# Fitting a nanobody to a lumazine-binding protein

A phenylalanine sits on a strand of the target, a lumazine-binding protein from Stappia indica, with a proline and an aspartate just before it and a helical glutamate nearby. What does this mixed surface ask of a nanobody?

The target sequence, possibly one domain of the protein: MSAQLQESYRQVAAAAEAYAIAFHQGDTDELGRLFLPDCKLQFVEDGALRCFAASDWIDLVGSRASAAEQGHAPDFRLASLELAGPDCAAVTIEMTSPPNRFRDVLHLLRIDGTWRIVAKAFHRDLAG

The starting nanobody: EVQLVESGGGLVQAGGSLRLSCVASGITDVNDILAWYRQPPGNERDWVATIGLYFTAYADSVKGRFTVSRDNAKNTLYLQMNSLEPEDTATYYCWDLDRRIWGQGTLVTVSS

Modelled complex:
Amino acid sequence: MSAQLQESYRQVAAAAEAYAIAFHQGDTDELGRLFLPDCKLQFVEDGALRCFAASDWIDLVGSRASAAEQGHAPDFRLASLELAGPDCAAVTIEMTSPPNRFRDVLHLLRIDGTWRIVAKAFHRDLAG
Amino acid sequence: EVQLVESGGGLVQAGGSLRLSCVASGITDVNDILAWYRQPPGNERDWVATIGLYFTAYADSVKGRFTVSRDNAKNTLYLQMNSLEPEDTATYYCWDLDRRIWGQGTLVTVSS
């Protein structure tokens, strides 16, 4: 793997980790840095598409007690990371935020030297 | 394959400090996510602190008083505990998130 590919991989992994920790902490400033403002978060519920703008979702995160405030440890795993060239990546990340478990599919682009989340689709179920 | 062994627990007066260690044996990875938990007498295990390659995170009850760190050359996780209170009395465990293994625990008793 070239040094540039290794660096891109590391930067994307770090961005995905930052996302998981920001969500765990309810850190809306960091979430706002990671997501493009107009990014859509999408999932299927009862057979129908549900959709949030990232800004509305971040506001919702900020309005509730975070997993950290509830005393839960960070609990996540990068399940996959694929580079699609020097400026495009996809990450699958599994996160537990009781009572929920999330499997997120993130698309990231490198814009002006910074990796940003430009789309998220996810599946949510109960953590057991 | 990987085993975690805690040490450094003991009896300390309120306001005092302790540093706990957790030595990992076997094959480890600098990307491992490691944590401290504690179990007060008669209670469930509570999360204390977590460390990954690019982050640390703390439970609200210990922020500003406890610091988690690691020495990768020694395969050792540390918990520096300052300004200890009687409520910090517990058996402290280290936890490897990726491997889902616990250490055996080290007892910390904080007297008033």

Every structure and outcome here comes from a model, with nothing measured experimentally. Residues are numbered sequentially along each chain, without an antibody scheme. Each mutation is made in the best nanobody so far, called the working design, and judged against it.

## 1. F55A

The binder's Phe55, in CDR2, rests against target residues Glu17, Ile21 and Phe76. What happens when it shrinks to alanine?

The mutation is computed to be favorable and is kept. Ala55 loses Phe76 but retains the other contacts, and both it and binder Leu53 gain backbone hydrogen bonds to Glu17. Removing the ring may let the loop settle against the helix.

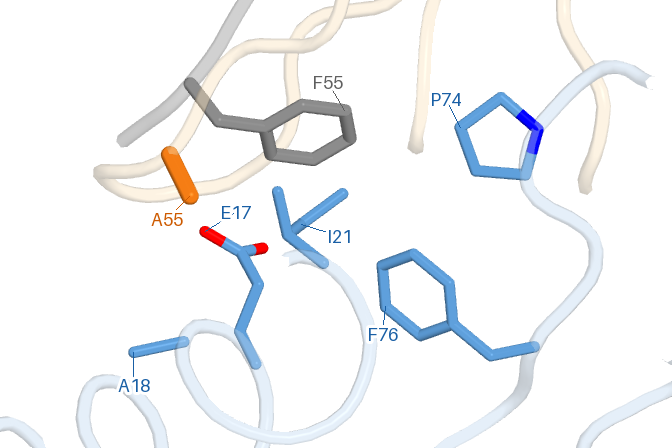
F55A, with the old side chain gray, the new one orange, and target Glu17, Ala18, Ile21, Pro74 and Phe76 blue. Throughout, dashed lines are the polar contacts of just the one model drawn; the discussion ignores those that don't recur across predictions.

## 2. I33Y

In CDR1, Ile33 touches the target's Phe76. How does tyrosine compare?

It comes out about level, so isoleucine stays. Tyr33 contacts target Phe76 and Arg77 and hydrogen-bonds to Glu17 and the Leu78 backbone, while binder Ala55 loses target Ile21. The added contacts bring no clear predicted gain.

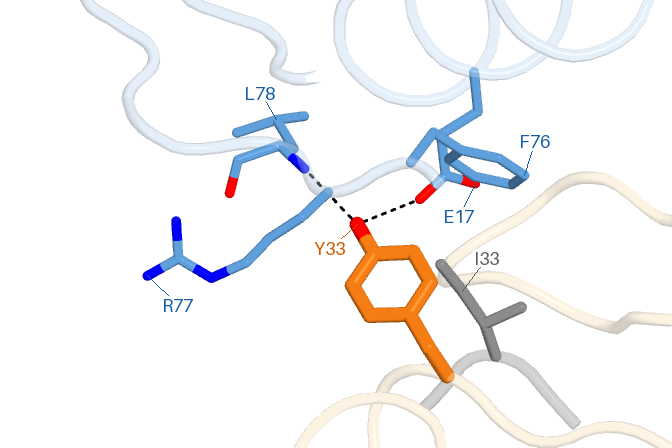
I33Y beside target Glu17, Phe76, Arg77 and Leu78.

## 3. L53F

Binder Leu53 makes a backbone hydrogen bond to target Glu17. What does an aromatic side chain do here?

The score is essentially unchanged, and leucine remains. Phe53 keeps the bond, as might be expected of a main-chain interaction.

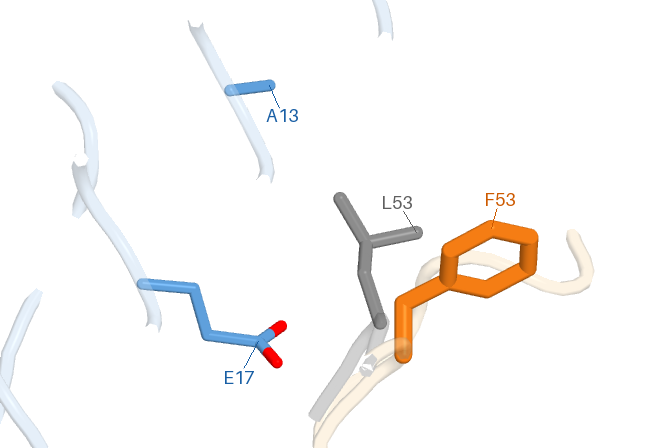
L53F near target Ala13 and Glu17.

## 4. T56M

Thr56 of CDR2 only grazes target Ile21. What follows from a longer methionine?

The mutation is computed to be neutral and is not adopted. Met56 also just brushes Ile21, suggesting that this side chain is peripheral.

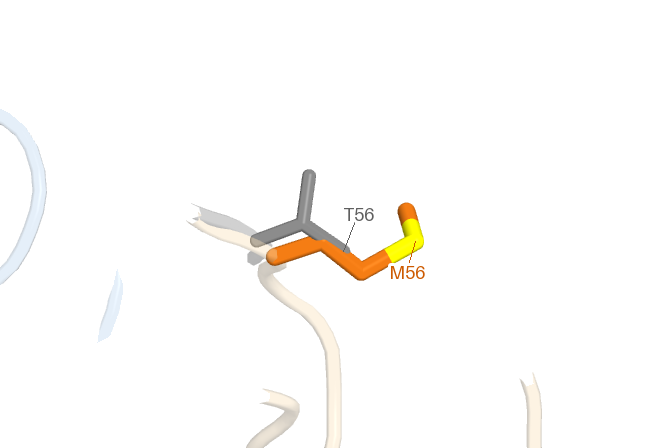
T56M, with no target residue close enough to draw.

## 5. T50V

Thr50 of CDR2 lies against target Pro74. How does the similarly shaped valine fare?

It is far inferior by the score, and threonine stays. The model cannot place the nanobody reliably. Since valine replaces a hydroxyl with a methyl, that hydroxyl may matter, although it shows no hydrogen bond to the target.

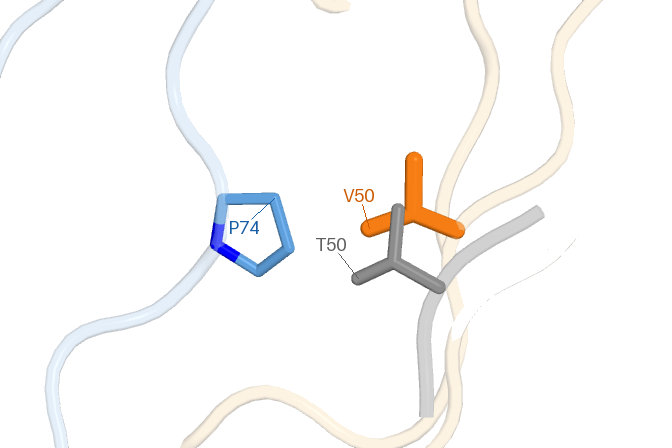
T50V beside target Pro74.

## 6. A57N

Binder Ala57 contacts target Gln25. What comes of offering that glutamine an asparagine?

The result is computed to be strongly unfavorable, so alanine remains. There is no dependable pose to inspect, but a larger, polar group may fit poorly against the helix.

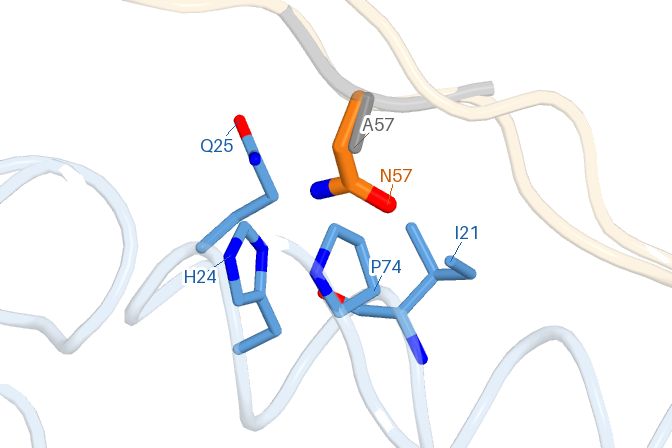
A57N laid onto the earlier pose, with target Ile21, His24, Gln25 and Pro74.

## 7. L53K

Binder Leu53 still meets target Glu17 through its backbone. What does a positive charge do near that acid?

The design falls far below the working design and is dropped. Its placement is uncertain, so no salt bridge can be claimed. As phenylalanine is tolerated, the loop may need a hydrophobic residue here.

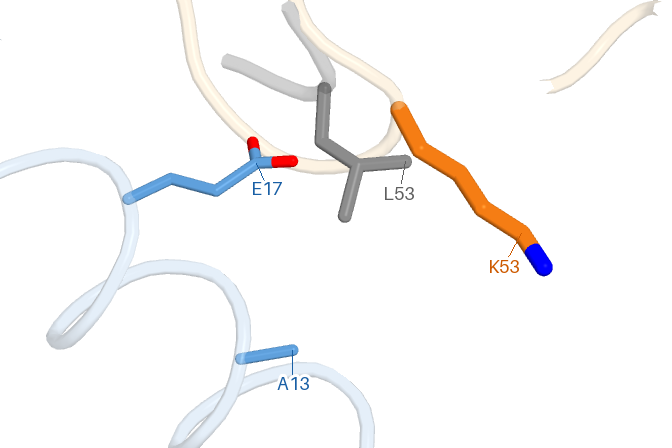
L53K near target Ala13 and Glu17.

## 8. T50N

What if binder Thr50, against target Pro74, becomes another polar residue, asparagine?

This is computed to be highly unfavorable and is discarded. No trustworthy complex emerges. Polarity alone apparently cannot replace threonine.

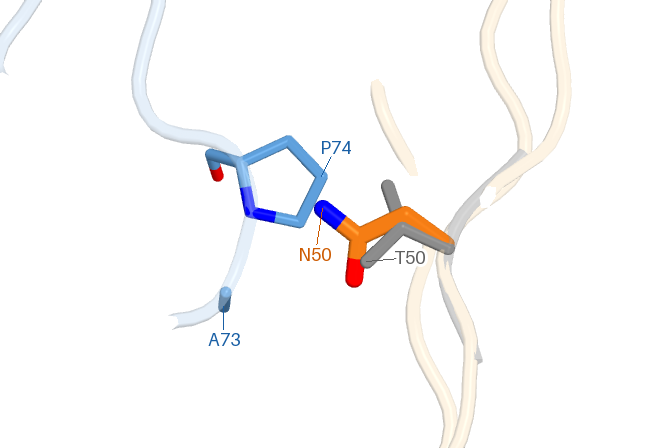
T50N laid onto the earlier pose, with target Ala73 and Pro74.

## 9. T50I

Isoleucine shares threonine's branching and adds nonpolar surface. How does it serve in binder Thr50's contact with target Pro74?

By the score it is greatly inferior, and Thr50 stays. The binding arrangement is again unresolved. As with valine, branching without the hydroxyl seems insufficient.

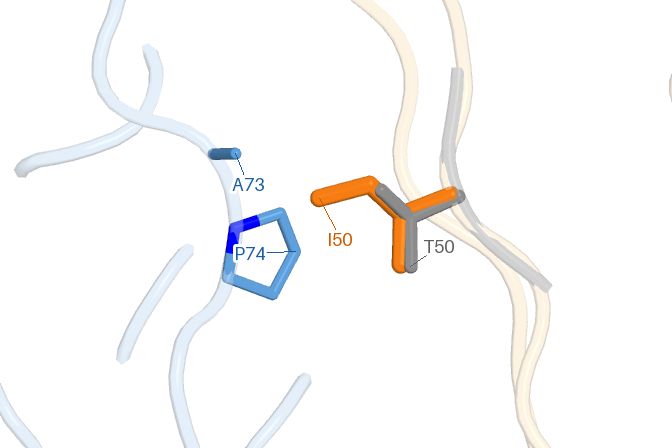
T50I laid onto the earlier pose, with target Ala73 and Pro74.

## 10. G52A

Gly52 of CDR2 scarcely reaches target Glu17. What does adding a methyl group do?

The design is superior by the score and becomes the working design. Ala52 meets target Phe76, and binder Tyr54 gains contact with target Ala13 and Glu17, though Ala55 leaves target Ile21. The methyl may fill a small gap or steady the loop.

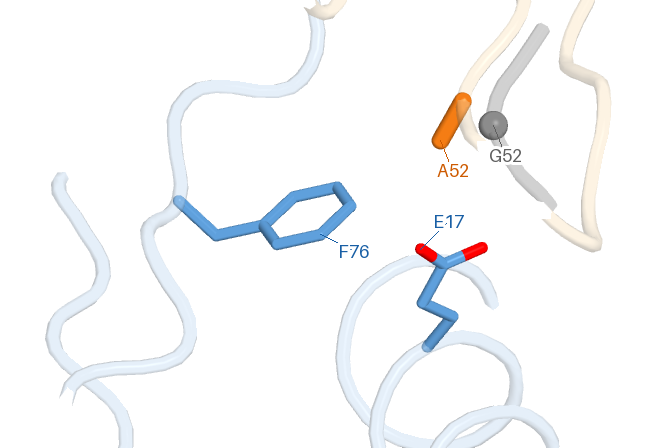
G52A with target Glu17 and Phe76.

## 11. L97M

In CDR3, Leu97 lightly touches target Pro74 and Asp75. How does flexible methionine compare?

It is computed to be markedly unfavorable and is set aside. Met97 skims the same residues and Phe76, while binder Ala55 regains target Ile21. These contacts do not explain so large a drop.

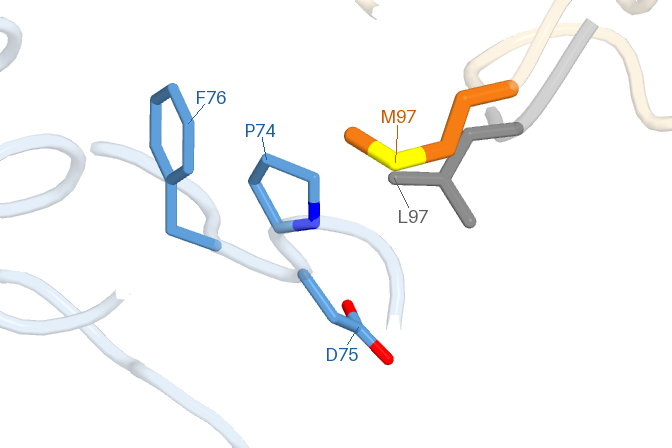
L97M beside target Pro74, Asp75 and Phe76.

## 12. L97N

Suppose binder Leu97, at the fringe of target Pro74 and Asp75, becomes asparagine. What then?

The mutation is computed to be favorable and is carried forward. Asn97 hydrogen-bonds to Asp75, and binder Arg100 recovers the salt bridge to Asp75 seen at the start. An amide donor probably suits this carboxylate better than leucine or methionine does.

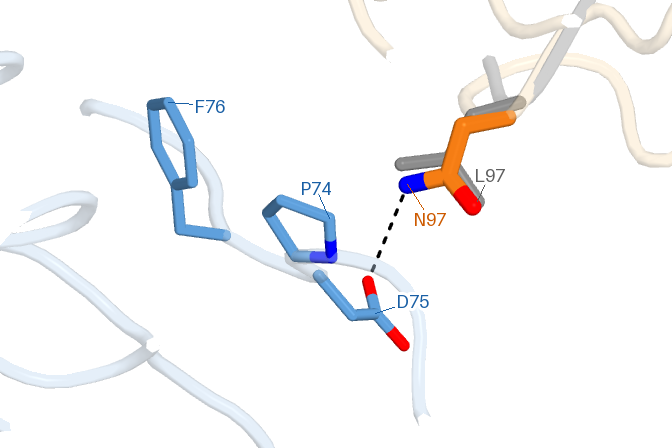
L97N beside target Pro74, Asp75 and Phe76.

## 13. I33P

Binder Ile33 leans on target Phe76. What is the effect of proline?

The design is much inferior by the score and is not kept. Pro33 hardly reaches the ring. Lost packing, a constrained backbone or both may be responsible.

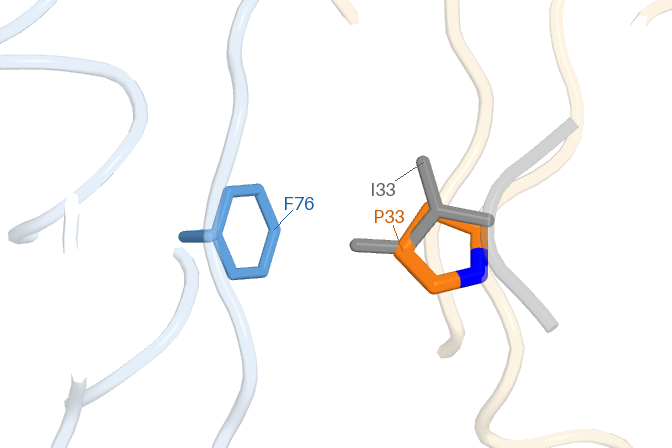
I33P beside target Phe76.

## 14. Y54L

Binder Tyr54 spans target Arg10, Ala13, Ala14 and Glu17, with a backbone hydrogen bond to Glu17. How does leucine perform?

It is computed to be strongly unfavorable, so tyrosine remains. The pose shifts, Leu54 contacts only Ala14, and binder positions 53 to 55 lose their backbone bonds to Glu17. The broad ring may hold the loop in register along the helix.

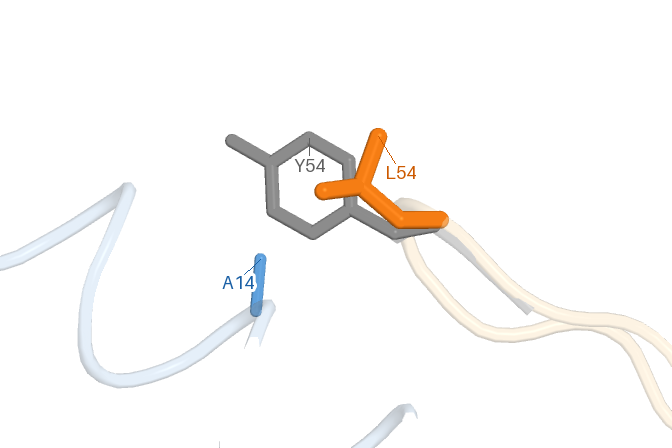
Y54L near target Ala14, with the old binder laid onto the new pose.

## 15. Y54H

What if histidine takes binder Tyr54's place along the target helix, from Arg10 to Glu17?

By the score it is inferior, though less severely than leucine, and it is dropped. His54 keeps the same partners and backbone bond, so the contacts leave the loss unexplained. Its smaller, more polar ring may cover the helix less well.

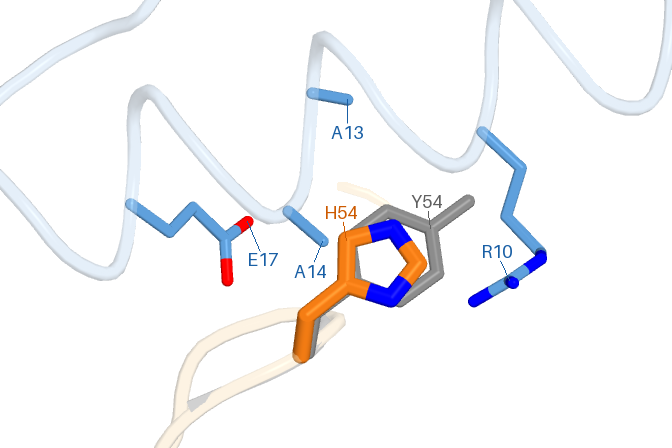
Y54H with target Arg10, Ala13, Ala14 and Glu17.

## 16. T50Y

Aromatic rings often stack on proline. What happens when tyrosine replaces binder Thr50 against target Pro74?

The computed effect is heavily unfavorable, and threonine is retained. No reliable pose results. Crowding is plausible, and together the substitutions suggest a need for both threonine's compact shape and its hydroxyl.

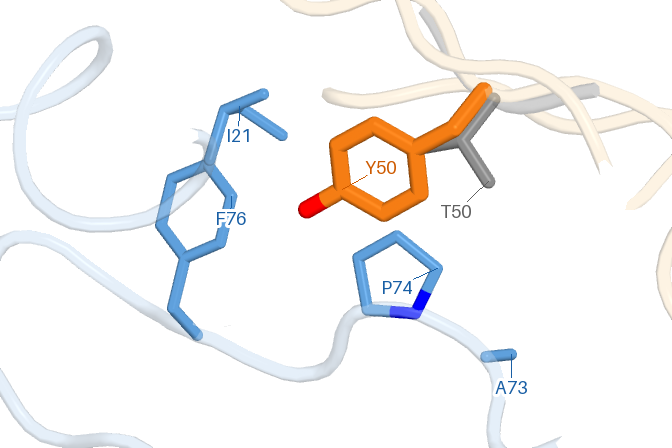
T50Y with target Ile21, Ala73, Pro74 and Phe76.

## 17. Y54G

Binder Tyr54 covers the target helix and bonds to its Glu17 through the backbone. What if the side chain is removed?

The design is far inferior by the score and is discarded. Gly54 only brushes target Ala14 and Ala18. Binder positions 54 and 55 lose their bonds to Glu17, and Asn97 and Arg100 lose theirs to target Asp75. The ring thus appears to help position even CDR3.

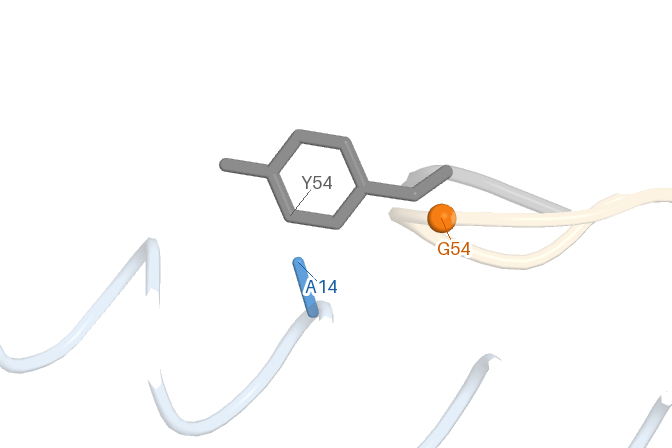
Y54G near target Ala14, with the old binder laid onto the new pose.

## 18. A52F

In the working design, Ala52 now makes only glancing contact with target Glu17 and Phe76. What does phenylalanine bring?

The mutation is computed to be unfavorable, and alanine stays. Phe52 reaches target Ile21, Pro74 and Phe76, and binder Asp98 gains a salt bridge to target Arg77. However, binder Ile33, Thr50 and Tyr54 lose their packing against target Phe76, Pro74 and Glu17, respectively. The ring seems to displace contacts worth more than it adds.

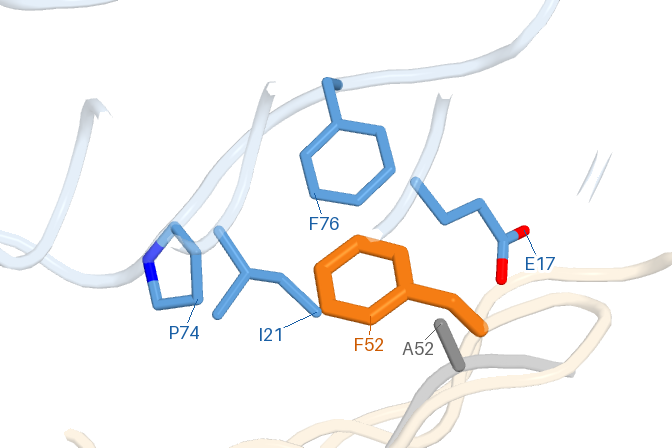
A52F with target Glu17, Ile21, Pro74 and Phe76.

## 19. I33L

Binder Ile33 sits against target Phe76. How does its isomer leucine fare?

Leucine is superior by the score and is kept. It retains Phe76 and adds contact with target Asp75. Moving the branch outward probably fits the strand better.

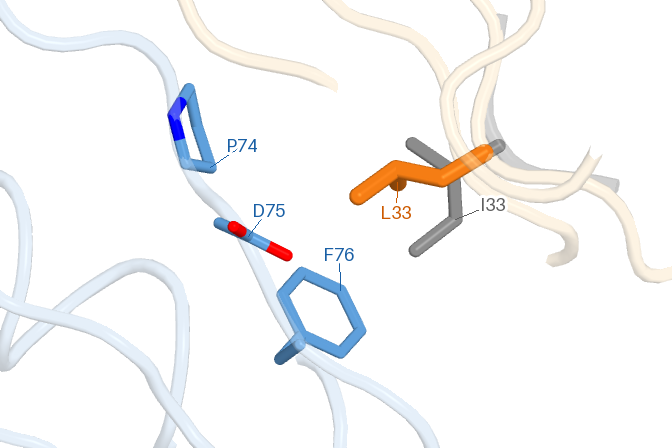
I33L with target Pro74, Asp75 and Phe76.

## What the predictions favor

The best design combines F55A, G52A, L97N and I33L. It is far superior to the start by the score, and its interface is confidently predicted.

Its sequence: EVQLVESGGGLVQAGGSLRLSCVASGITDVNDLLAWYRQPPGNERDWVATIALYATAYADSVKGRFTVSRDNAKNTLYLQMNSLEPEDTATYYCWDNDRRIWGQGTLVTVSS

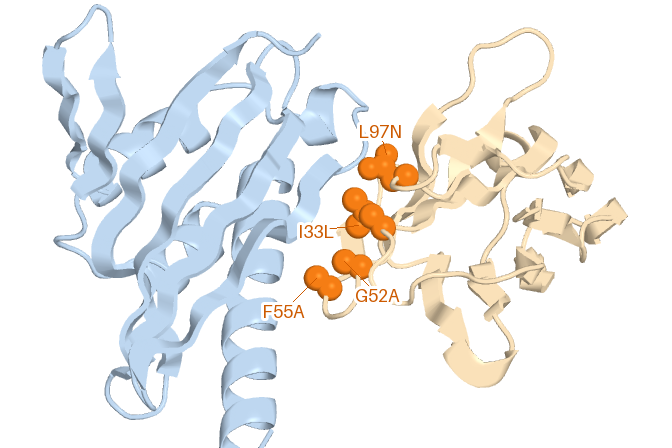
The final complex, with the target pale blue, the binder pale orange and the mutated side chains as orange spheres.

Along the target helix, the predictions favor a CDR2 whose backbone at positions 53 to 55 hydrogen-bonds to target Glu17. That loop does best with a hydrophobic residue at 53, tyrosine at 54 and small alanines at 52, 55 and 57.

Along the target's loop and strand, they favor binder Thr50 against Pro74, Leu33 against Asp75 and Phe76, and Asn97 as a hydrogen-bond partner for Asp75. In the framework, Trp47 covers target His24 and His72 through Pro74, and Lys63 bonds to target Gln25, though neither is tested by mutation. Binder Arg100's salt bridge comes and goes, and is not among the final contacts.

The predictions discourage replacing the binder's Thr50 or Tyr54, adding bulk at 52, 55 or 57, and placing lysine at 53, proline at 33 or methionine at 97. They favor modest changes that fit the existing interface, since extra contacts alone do not ensure better predicted binding.